# Mutating an antibody Fv against a GIY-YIG endonuclease domain

The binder in this study covered a patch of helix, strand and loop on the GIY-YIG domain of probable intron-encoded endonuclease 1 from *Neurospora crassa*. This surface mixed charged, polar and nonpolar side chains.

Target sequence: DKGGIYSFINTVNNNQYIGSAKDFYLRLNEHLENKKSNIALQKAFTKYGLDKFIFCIYEYFTYESKIISHKALTDLETSYINRFNFDNLYNF

Starting Fv: VH: QVQLVQSGAEVKKPGASVKVSCKASGYTFTNYEIHWVRQAPGQGLEWVGWIDPNHGEVFYAQKFRGRVTMTRDTSISTAYMELSRLRSDDTAVYYCAREEDPLNGGRFAYWGRGTLVTVSS VL: QAVLTQPPSVSGAPGQRVTISCTGSSSNSFGSSKVHWYQQLPGTAPKLLIYGNDKRPSGVPDRFSGSKSGTSASLAITGLQAEDEADYYCQSADSSSIAQVFGGGTQLTVL

Backbone model:
């Protein structure tokens, strides 16, 4: 039931995908099953092998309700994305 | 496999109320919002509102505030939409749909078959 | 209130290309919002056709494609077939991401 900001970090080149989740466990499984995942991240999984990636939690965030939490969580995700060189992010 | 099974067609008179049900299966009911969307004969899709079944939080389109109530019963994985003070222009097919991926632009991949509500004098 | 505007109808001959536009009002411009498209055959529930502006769910033919630029989104259908005759709706969240908005719908006729 824990959520927040996470990353998949490619240990070969330090490129990463940054995302947000209401529930990390559910979101991790979606990426691993390539359901609702990111195309560039999936290609990187195929190219380098999943065993080269680390799942990292940058920050926990308690999702209370859509009205209270949705914008706050998406703004938090954006703030993390903006801390890194866009060339090193699978997000783009 | 995800299914949303809706209650059967209803015929009502103006001024009455109707309550439509949407029974979910194939997933954890409390993890996803249920949205309600209606479609009058020959018209487009019109969003009515949503319920978050985990806590019962609701949000209604402005047009329906004061007349619509959305509830759920988590013990039977069922969402409900009740519309009161019915008018003839409330005649429509009412759909429930599950919102997917709200953090990445919410969308509706799973829909009920719809419930026809006819309001006639 | 946010509004998504679509042409009421479009038509094309089999094998041709058609496009359907979806334009956001100034109050719900498409800046950061994703646009999704639905196909509705007569007497059935809508079916998700395109999501996230340009992505196809499994089972949707590649002759369906989507795009978004500024305040406008477009659904393109190439190699038009009789089975494509249906109503098409765009959908997006409002600027708060709390409410949802559907376009008015476009009736596609295959000649």
């Amino acid at each position: 039931d824990k959520g927040g900001i996470y990353s998949f970090i490619n240990t070969v080149n330090n490129n990463q995908y940054i995302g947000s989740a209401k529930d990390f466990y559910l979101r991790l499984n979606e990426h691993l099953e390539n359901k609702k995942s990111n195309i560039a991240l999936q290609k990187a999984f195929t190219k380098y092998g999943l065993d080269k990636f680390i799942f990292c939690i940058y920050e926990y965030f308690t999702y209370e309700s859509k009205i209270i939490s949705h914008k706050a969580l998406t703004d938090l995700e954006t703030s993390y994305i903006n801390r890194f060189n866009f060339d090193n992010l699978y997000n783009f | 496999q995800v299914q949303l099974v809706q209650s059967g067609a209803e015929v009502k008179k103006p001024g009455a109320s109707v309550k439509v049900s949407c029974k979910a299966s194939g997933y954890t009911f409390t993890n996803y919002e249920i949205h309600w969307v209606r479609q009058a004969p020959g018209q487009g899709l019109e969003w009515v509102g949503w319920i978050d079944p985990n806590h019962g939080e609701v949000f209604y389109a402005q047009k329906f505030r004061g007349r619509v109530t959305m509830t759920r019963d988590t013990s039977i994985s069922t969402a409900y939409m009740e519309l009161s003070r019915l008018r003839s222009d409330d005649t429509a097919v009412y759909y429930c749909a599950r919102e997917e991926d709200p953090l990445n632009g919410g969308r509706f991949a799973y829909w009920g078959r719809g419930t026809l509500v006819t309001v006639s004098s | 209130q946010a509004v998504l505007t679509q042409p009421p109808s479009v038509s094309g001959a089999p094998g041709q290309r058609v496009t359907i536009s979806c334009t956001g009002s100034s109050s719900n411009s498409f800046g950061s919002s994703k646009v999704h498209w639905y196909q509705q055959l007569p007497g059935t529930a809508p079916k998700l056709l395109i999501y996230g502006n340009d992505k196809r769910p499994s089972g949707v033919p590649d002759r369906f494609s989507g795009s978004k630029s500024g305040t406008s989104a477009s659904l393109a259908i190439t190699g038009l077939q009789a089975e494509d005759e249906a109503d098409y709706y765009c959908q997006s969240a409002d600027s708060s991401s709390i409410a949802q908005v559907f376009g008015g719908g476009t009736q596609l006729t295959v000649l």

All effects described here came from computed structures assessed at the binding interface, so neither structures nor outcomes were measured. Binder residues carry H: or L: for the heavy or light chain, target residues have no prefix, and numbering runs sequentially along each chain. Each round mutated the best design so far, called the baseline.

## Round 1: H:L103→E

Within the binder, H:L103→E decreased predicted affinity for the target. It exchanged a nonpolar side chain in CDR-H3 for a carboxylate, which is costly to bury. Neither this variant nor the starting design could be placed reliably on the target, so contacts could not explain the loss.

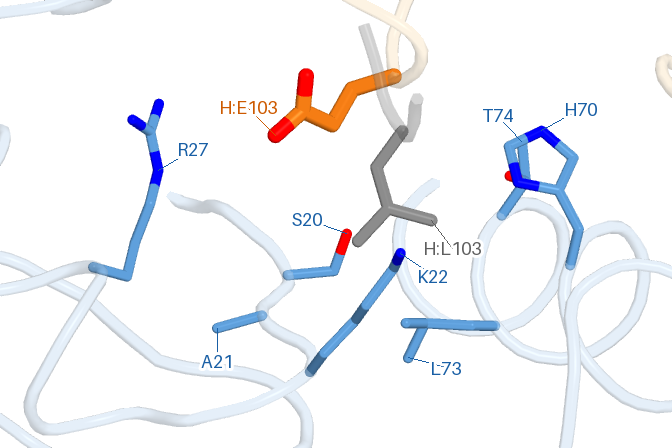
H:L103→E is shown with the old side chain in gray, the new one in orange and target residues, including A21, H70 and L73, in blue. Each close-up shows one of several predicted models, with close polar atoms joined by dashes; a bond that most other predictions lack is treated as absent in the text.

## Round 2: H:Y32→M/H:W50→M

Compared with the baseline, the binder carrying H:Y32→M/H:W50→M showed a loss of predicted affinity. Flexible methionines replaced aromatic rings in CDR-H1 and CDR-H2. Losing flat packing surfaces may have mattered, but the binding geometry remained uncertain.

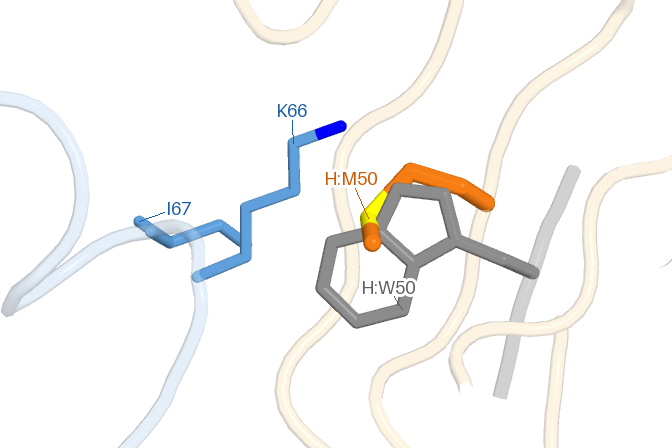
H:W50→M is shown with target K66 and I67.

## Round 3: H:E33→R/H:E100→H

Of the baseline and the H:E33→R/H:E100→H variant, the better predicted binder was the baseline. The mutations removed acids from CDR-H1 and CDR-H3 and made the binding loops more positive. With no dependable model of either complex, the loss could not be traced to a contact.

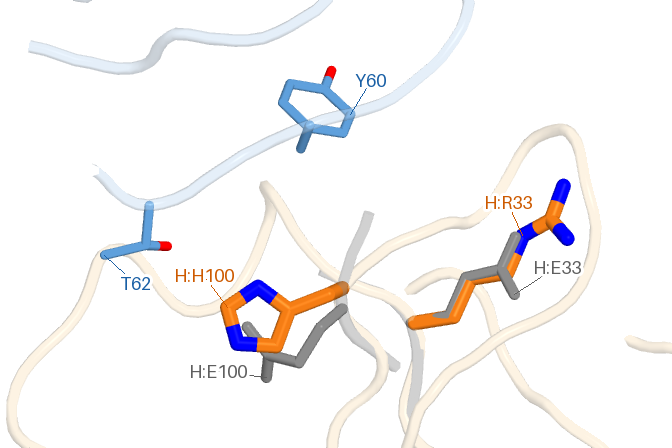
H:E33→R/H:E100→H is shown with target Y60 and T62, the old binder superimposed on the new pose.

## Round 4: H:N31→I/H:E33→Q

Introduced into the binder, H:N31→I/H:E33→Q compromised its computed affinity. In CDR-H1, an amide became a branched hydrocarbon and an acid became neutral. The binder's placement was again unresolved, and the starting design remained the baseline.

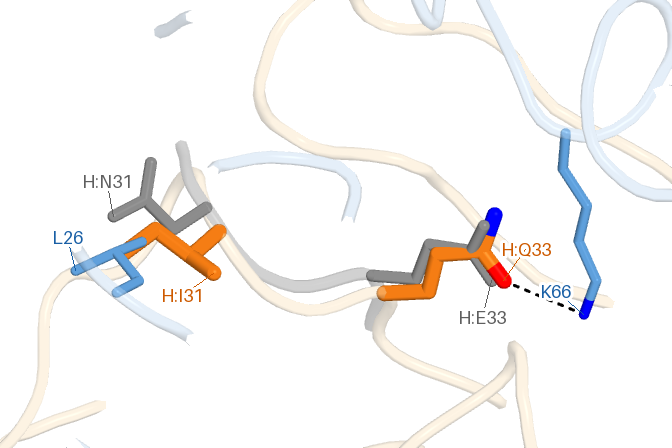
H:N31→I/H:E33→Q is shown with target L26 and K66.

## Round 5: H:Y32→F/H:N104→L

The H:Y32→F/H:N104→L variant was predicted to bind the target better and became the baseline. The complex could now be modelled with some confidence. H:L104 in CDR-H3 rested against target R27, while H:F32 in CDR-H1 made no consistent contact. Leucine plausibly suited the hydrocarbon stem of the arginine, although the two mutations were not tested separately.

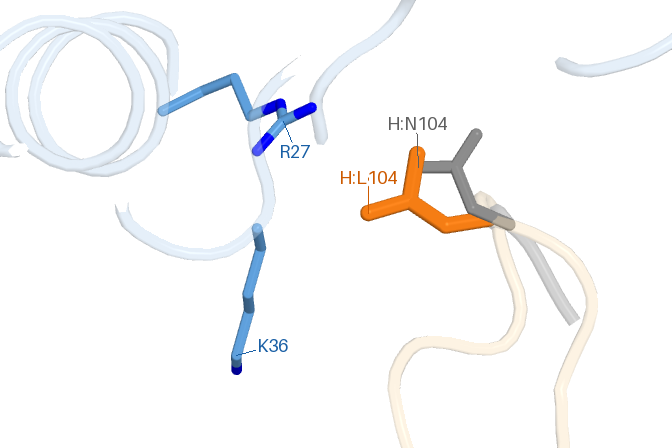
H:N104→L is shown with target R27 and K36.

## Round 6: H:E57→F/H:P102→M

The H:E57→F/H:P102→M change greatly decreased predicted affinity. In the baseline, H:E57 in CDR-H2 hydrogen-bonded to target S65 and the backbone of K66, and lay against I67. H:P102 in CDR-H3 only grazed K66 and H70. The variant had no reliable placement, perhaps because phenylalanine could not accept those bonds or because losing proline loosened the loop.

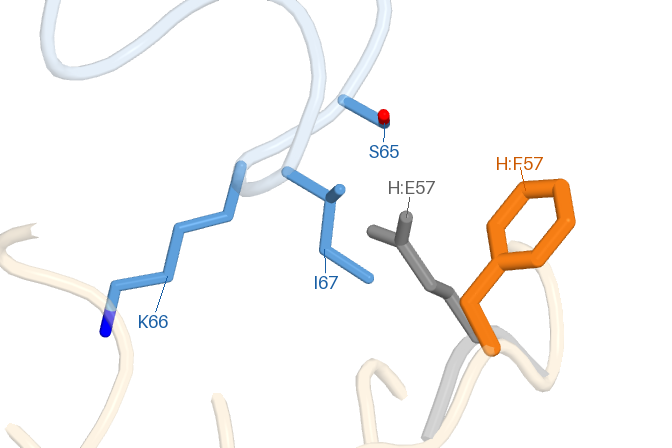
H:E57→F is shown with target S65, K66 and I67, the variant superimposed on the baseline pose.

## Round 7: H:E33→R/H:L103→G

Relative to the baseline, the binder carrying H:E33→R/H:L103→G showed a large loss of modelled affinity. H:E33 had formed a salt bridge with target K66, and H:L103 had nestled against A21, K22 and L73. The new geometry was uncertain, but arginine would be expected to repel K66, and glycine offered no side chain for packing.

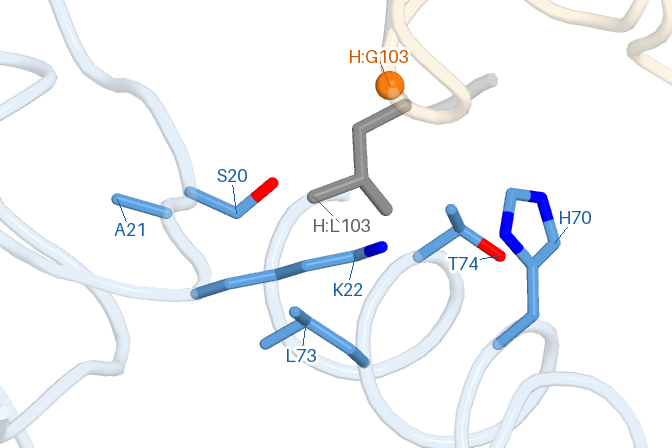
H:L103→G is shown with target A21, K22 and L73, the variant overlaid on the baseline pose.

## Round 8: H:P102→E/H:L103→G

Between the baseline and the H:P102→E/H:L103→G variant, the baseline was by far the better predicted binder. The leucine that met target A21, K22 and L73 was again removed, along with its lightly contacting neighbor, and no clear binding mode emerged. Lost packing and a more flexible CDR-H3 were both plausible causes.

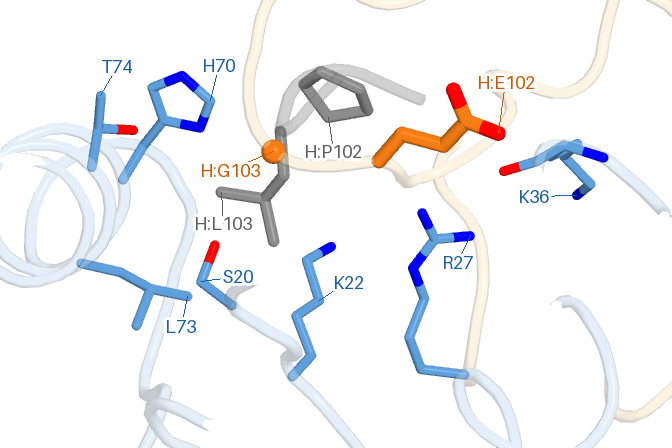
H:P102→E/H:L103→G is shown with target residues including K22, K36, H70 and L73.

## Round 9: H:E57→R/H:L103→V

Once introduced, H:E57→R/H:L103→V severely compromised computed affinity. The variant could not be positioned with confidence. Arginine, a hydrogen-bond donor, probably could not stand in for glutamate at target S65 and the K66 backbone. Valine remained nonpolar but may have been too short to span A21 and L73.

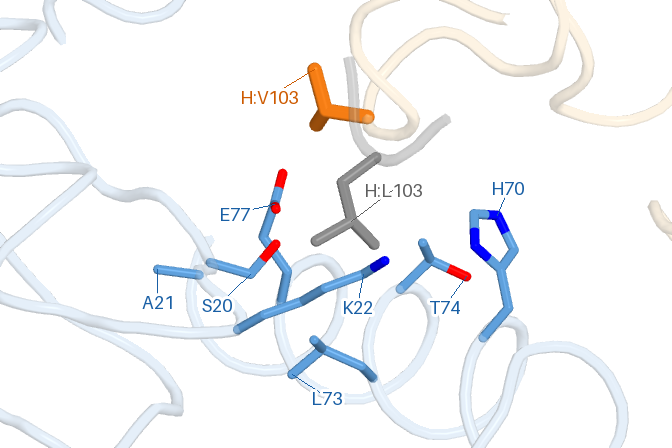
H:L103→V is shown with target A21, H70 and L73, the variant superimposed on the baseline pose.

## Round 10: H:E57→I/H:L104→N

The H:E57→I/H:L104→N variant was predicted to bind far worse. Isoleucine had no polar group to offer target S65 or the K66 backbone, and the leucine beside R27 reverted to the starting asparagine. Either change could have contributed, and the complex was too ill-defined to distinguish them.

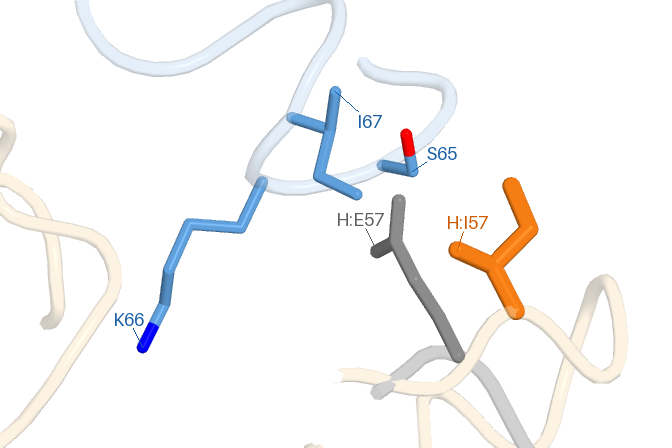
H:E57→I is shown with target S65, K66 and I67.

## Round 11: H:E57→N/H:D101→T

Within the binder, H:E57→N/H:D101→T sharply decreased expected affinity. H:D101 in CDR-H3 had lain against target K36 and formed a salt bridge that neutral threonine could not reproduce. Asparagine, shorter than glutamate and uncharged, may have been a poorer partner for S65 and the K66 backbone. The variant's own contacts could not be established.

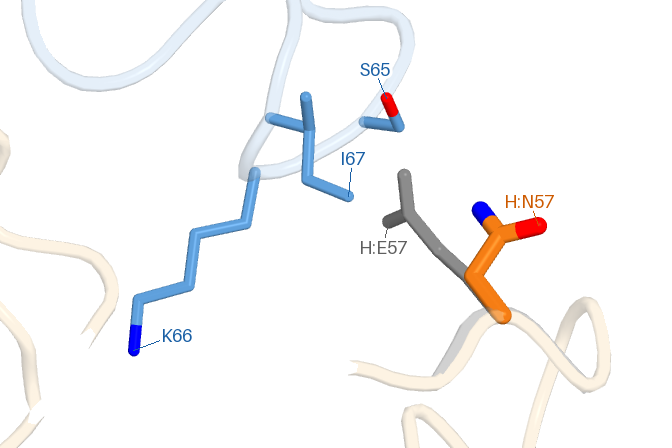
H:E57→N is shown with target S65, K66 and I67, the variant overlaid on the baseline pose.

## Round 12: H:E57→P

Compared with the baseline, the binder carrying H:E57→P showed a loss of predicted affinity. This single mutation was enough to leave the binding mode uncertain. Proline may have distorted CDR-H2, but like the earlier replacements here, it also lacked the carboxylate that had engaged target S65 and the K66 backbone. The round 5 design remained the baseline.

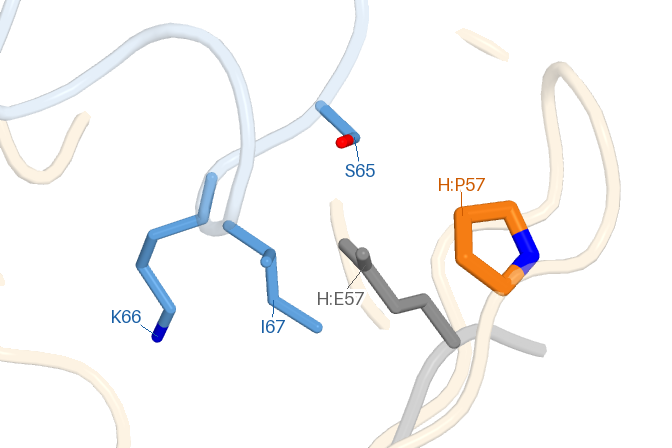
H:E57→P is shown with target S65, K66 and I67.

## Round 13: L:S97→R

Of the baseline and the L:S97→R variant, the better predicted binder was the variant, which was carried forward. The serine in CDR-L3 had only brushed target K66 and H70. Arginine hydrogen-bonded to T74 and formed a salt bridge with D75, while neighboring L:I98 gained contact with K66. The longer side chain apparently reached polar partners on the helix that serine could not.

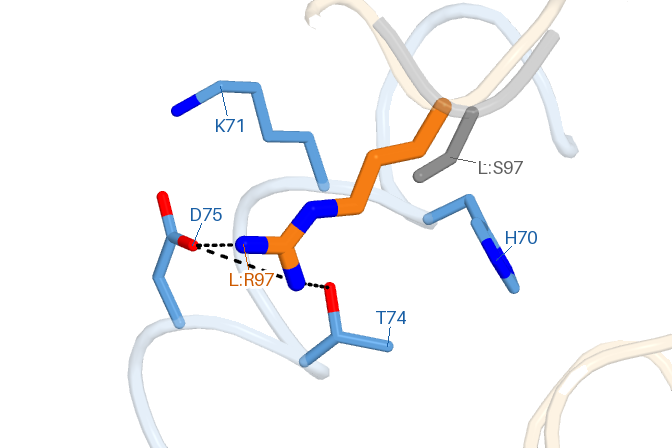
L:S97→R is shown with target H70, K71, T74 and D75.

## Round 14: H:H35→E/L:R97→L

Introduced together, H:H35→E/L:R97→L gave a much lower modelled affinity. Leucine could keep neither arginine's hydrogen bond to target T74 nor its salt bridge with D75. H:H35 in CDR-H1 had scarcely reached K66, and an acid there may have been poorly accommodated. Without a trustworthy geometry for the variant, both explanations stayed tentative.

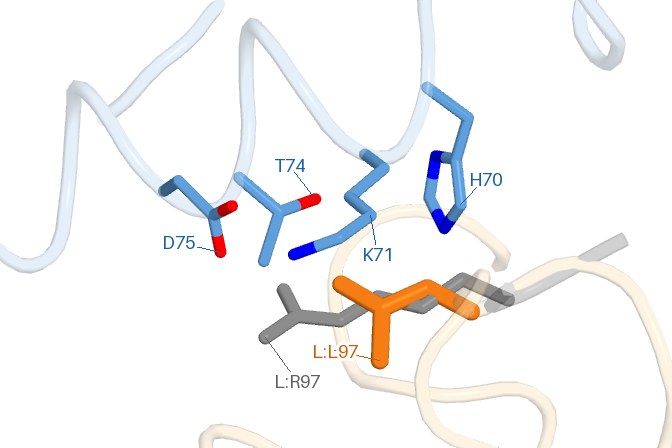
L:R97→L is shown with target H70, K71, T74 and D75.

## Round 15: H:W50→L/H:E57→V

The H:W50→L/H:E57→V variant was expected to bind the target far worse. The broad ring of H:W50 had lain against target K66 and I67, and leucine offered less surface. Valine could not make the hydrogen bonds of H:E57. The pair probably weakened the hold of CDR-H2 on this segment, although the new contacts were unresolved.

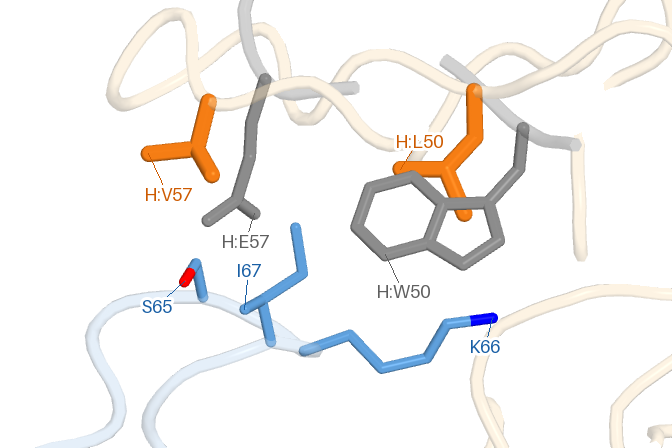
H:W50→L/H:E57→V is shown with target S65, K66 and I67.

## Round 16: L:R97→E/L:I98→L

The L:R97→E/L:I98→L change increased predicted affinity, and both mutations entered the baseline. L:E97 kept a hydrogen bond to target T74, added packing and a hydrogen bond with H70, and formed a salt bridge with K71 instead of D75. L:L98 touched both K66 and I67, where isoleucine had met only K66.

The helix thus offered a partner for either charge. The added contacts seemingly outweighed repulsion between L:E97 and nearby D75, but neither mutation could be credited alone.

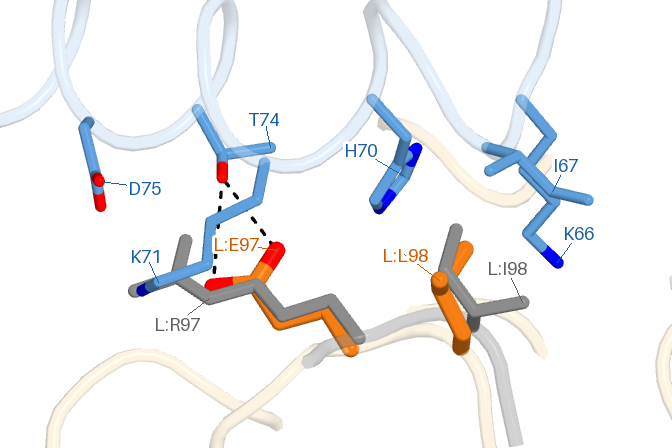
L:R97→E/L:I98→L is shown with target K66, I67, H70, K71, T74 and D75.

## Round 17: H:L103→N

Relative to the baseline, the binder carrying H:L103→N showed a large loss of computed affinity. Leucine had fitted against target A21, H70 and L73, whereas asparagine only skimmed S20, H70 and T74. H:D101 also lost its packing and salt bridge with K36, and H:L104 lost contact with R27. Because asparagine is close to leucine in shape, the result suggested that nonpolar packing here helped hold the surrounding loop in place.

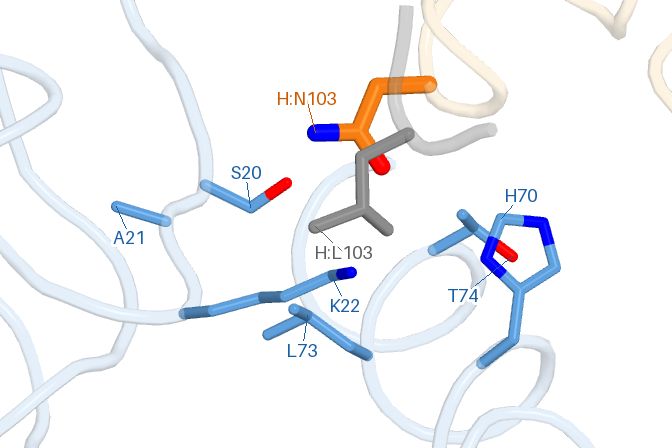
H:L103→N is shown with target residues including S20, A21, H70, L73 and T74.

## Round 18: H:E33→Q/H:D101→Q

Of the baseline and the H:E33→Q/H:D101→Q variant, the baseline was much the better predicted binder. Both glutamines stayed against their target lysines, but the salt bridges gave way to hydrogen bonds, from H:Q33 to K66 and from H:Q101 to the K36 backbone. H:F32 gained contact with K36, yet H:L103 parted from A21 and H70, and H:L104 from R27. Hydrogen bonding apparently could not replace charge at one or both positions.

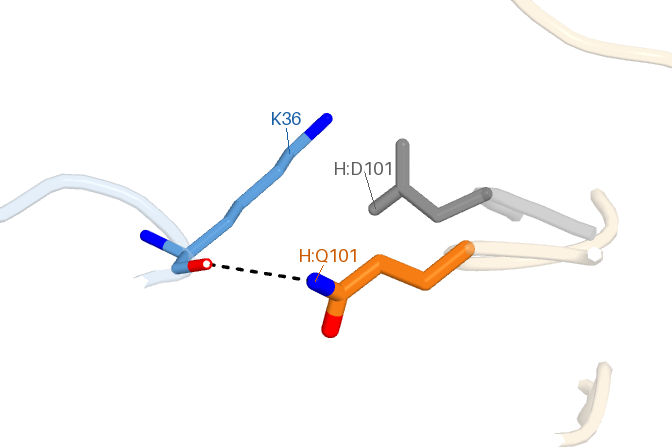
H:D101→Q is shown with target K36.

## The design carrying H:Y32→F/H:N104→L/L:S97→E/L:I98→L

The round 16 design was the best overall. It was predicted to bind far better than the start, and its interface was modelled with moderate confidence.

Final Fv: VH: QVQLVQSGAEVKKPGASVKVSCKASGYTFTNFEIHWVRQAPGQGLEWVGWIDPNHGEVFYAQKFRGRVTMTRDTSISTAYMELSRLRSDDTAVYYCAREEDPLLGGRFAYWGRGTLVTVSS VL: QAVLTQPPSVSGAPGQRVTISCTGSSSNSFGSSKVHWYQQLPGTAPKLLIYGNDKRPSGVPDRFSGSKSGTSASLAITGLQAEDEADYYCQSADSSELAQVFGGGTQLTVL

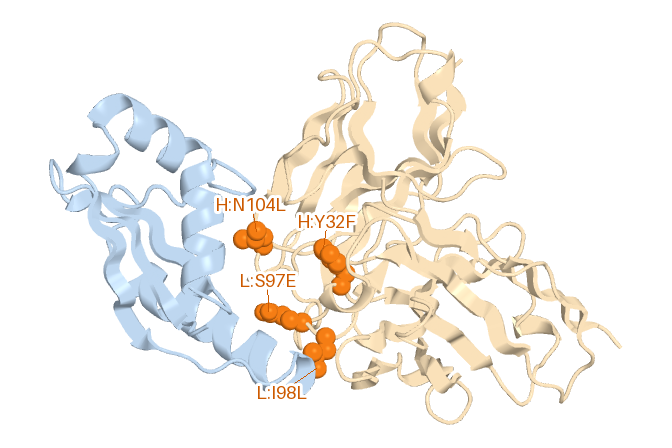
The whole final complex is shown with the target in pale blue, the binder in pale orange and the side chains that differ from the start as orange spheres.

## What this target wants from a binder

The predictions favored acids facing the target's lysines: H:E33 and H:E99 at K66, H:D101 at K36 and L:E97 at K71. They also favored H:E57 for hydrogen bonds to S65 and the K66 backbone. At L:97, a long polar side chain reaching T74 appeared useful with either charge, and the best combination paired glutamate with L:L98.

Nonpolar packing completed the modelled interface. H:L103 met A21, H70 and L73, H:L104 met R27 and K36, and H:W50 and L:L98 covered K66 and I67. H:F59 also touched I67, and the L:S95 backbone hydrogen-bonded to K71, although these two positions, like H:E99, were never varied.

The clearest changes to avoid, supported by single mutations, were a polar residue at H:103 and proline at H:57. Paired mutations also argued, less directly, against other replacements of H:E57, shrinking H:L103 or H:W50, and removing the negative charge from H:E33 or H:D101.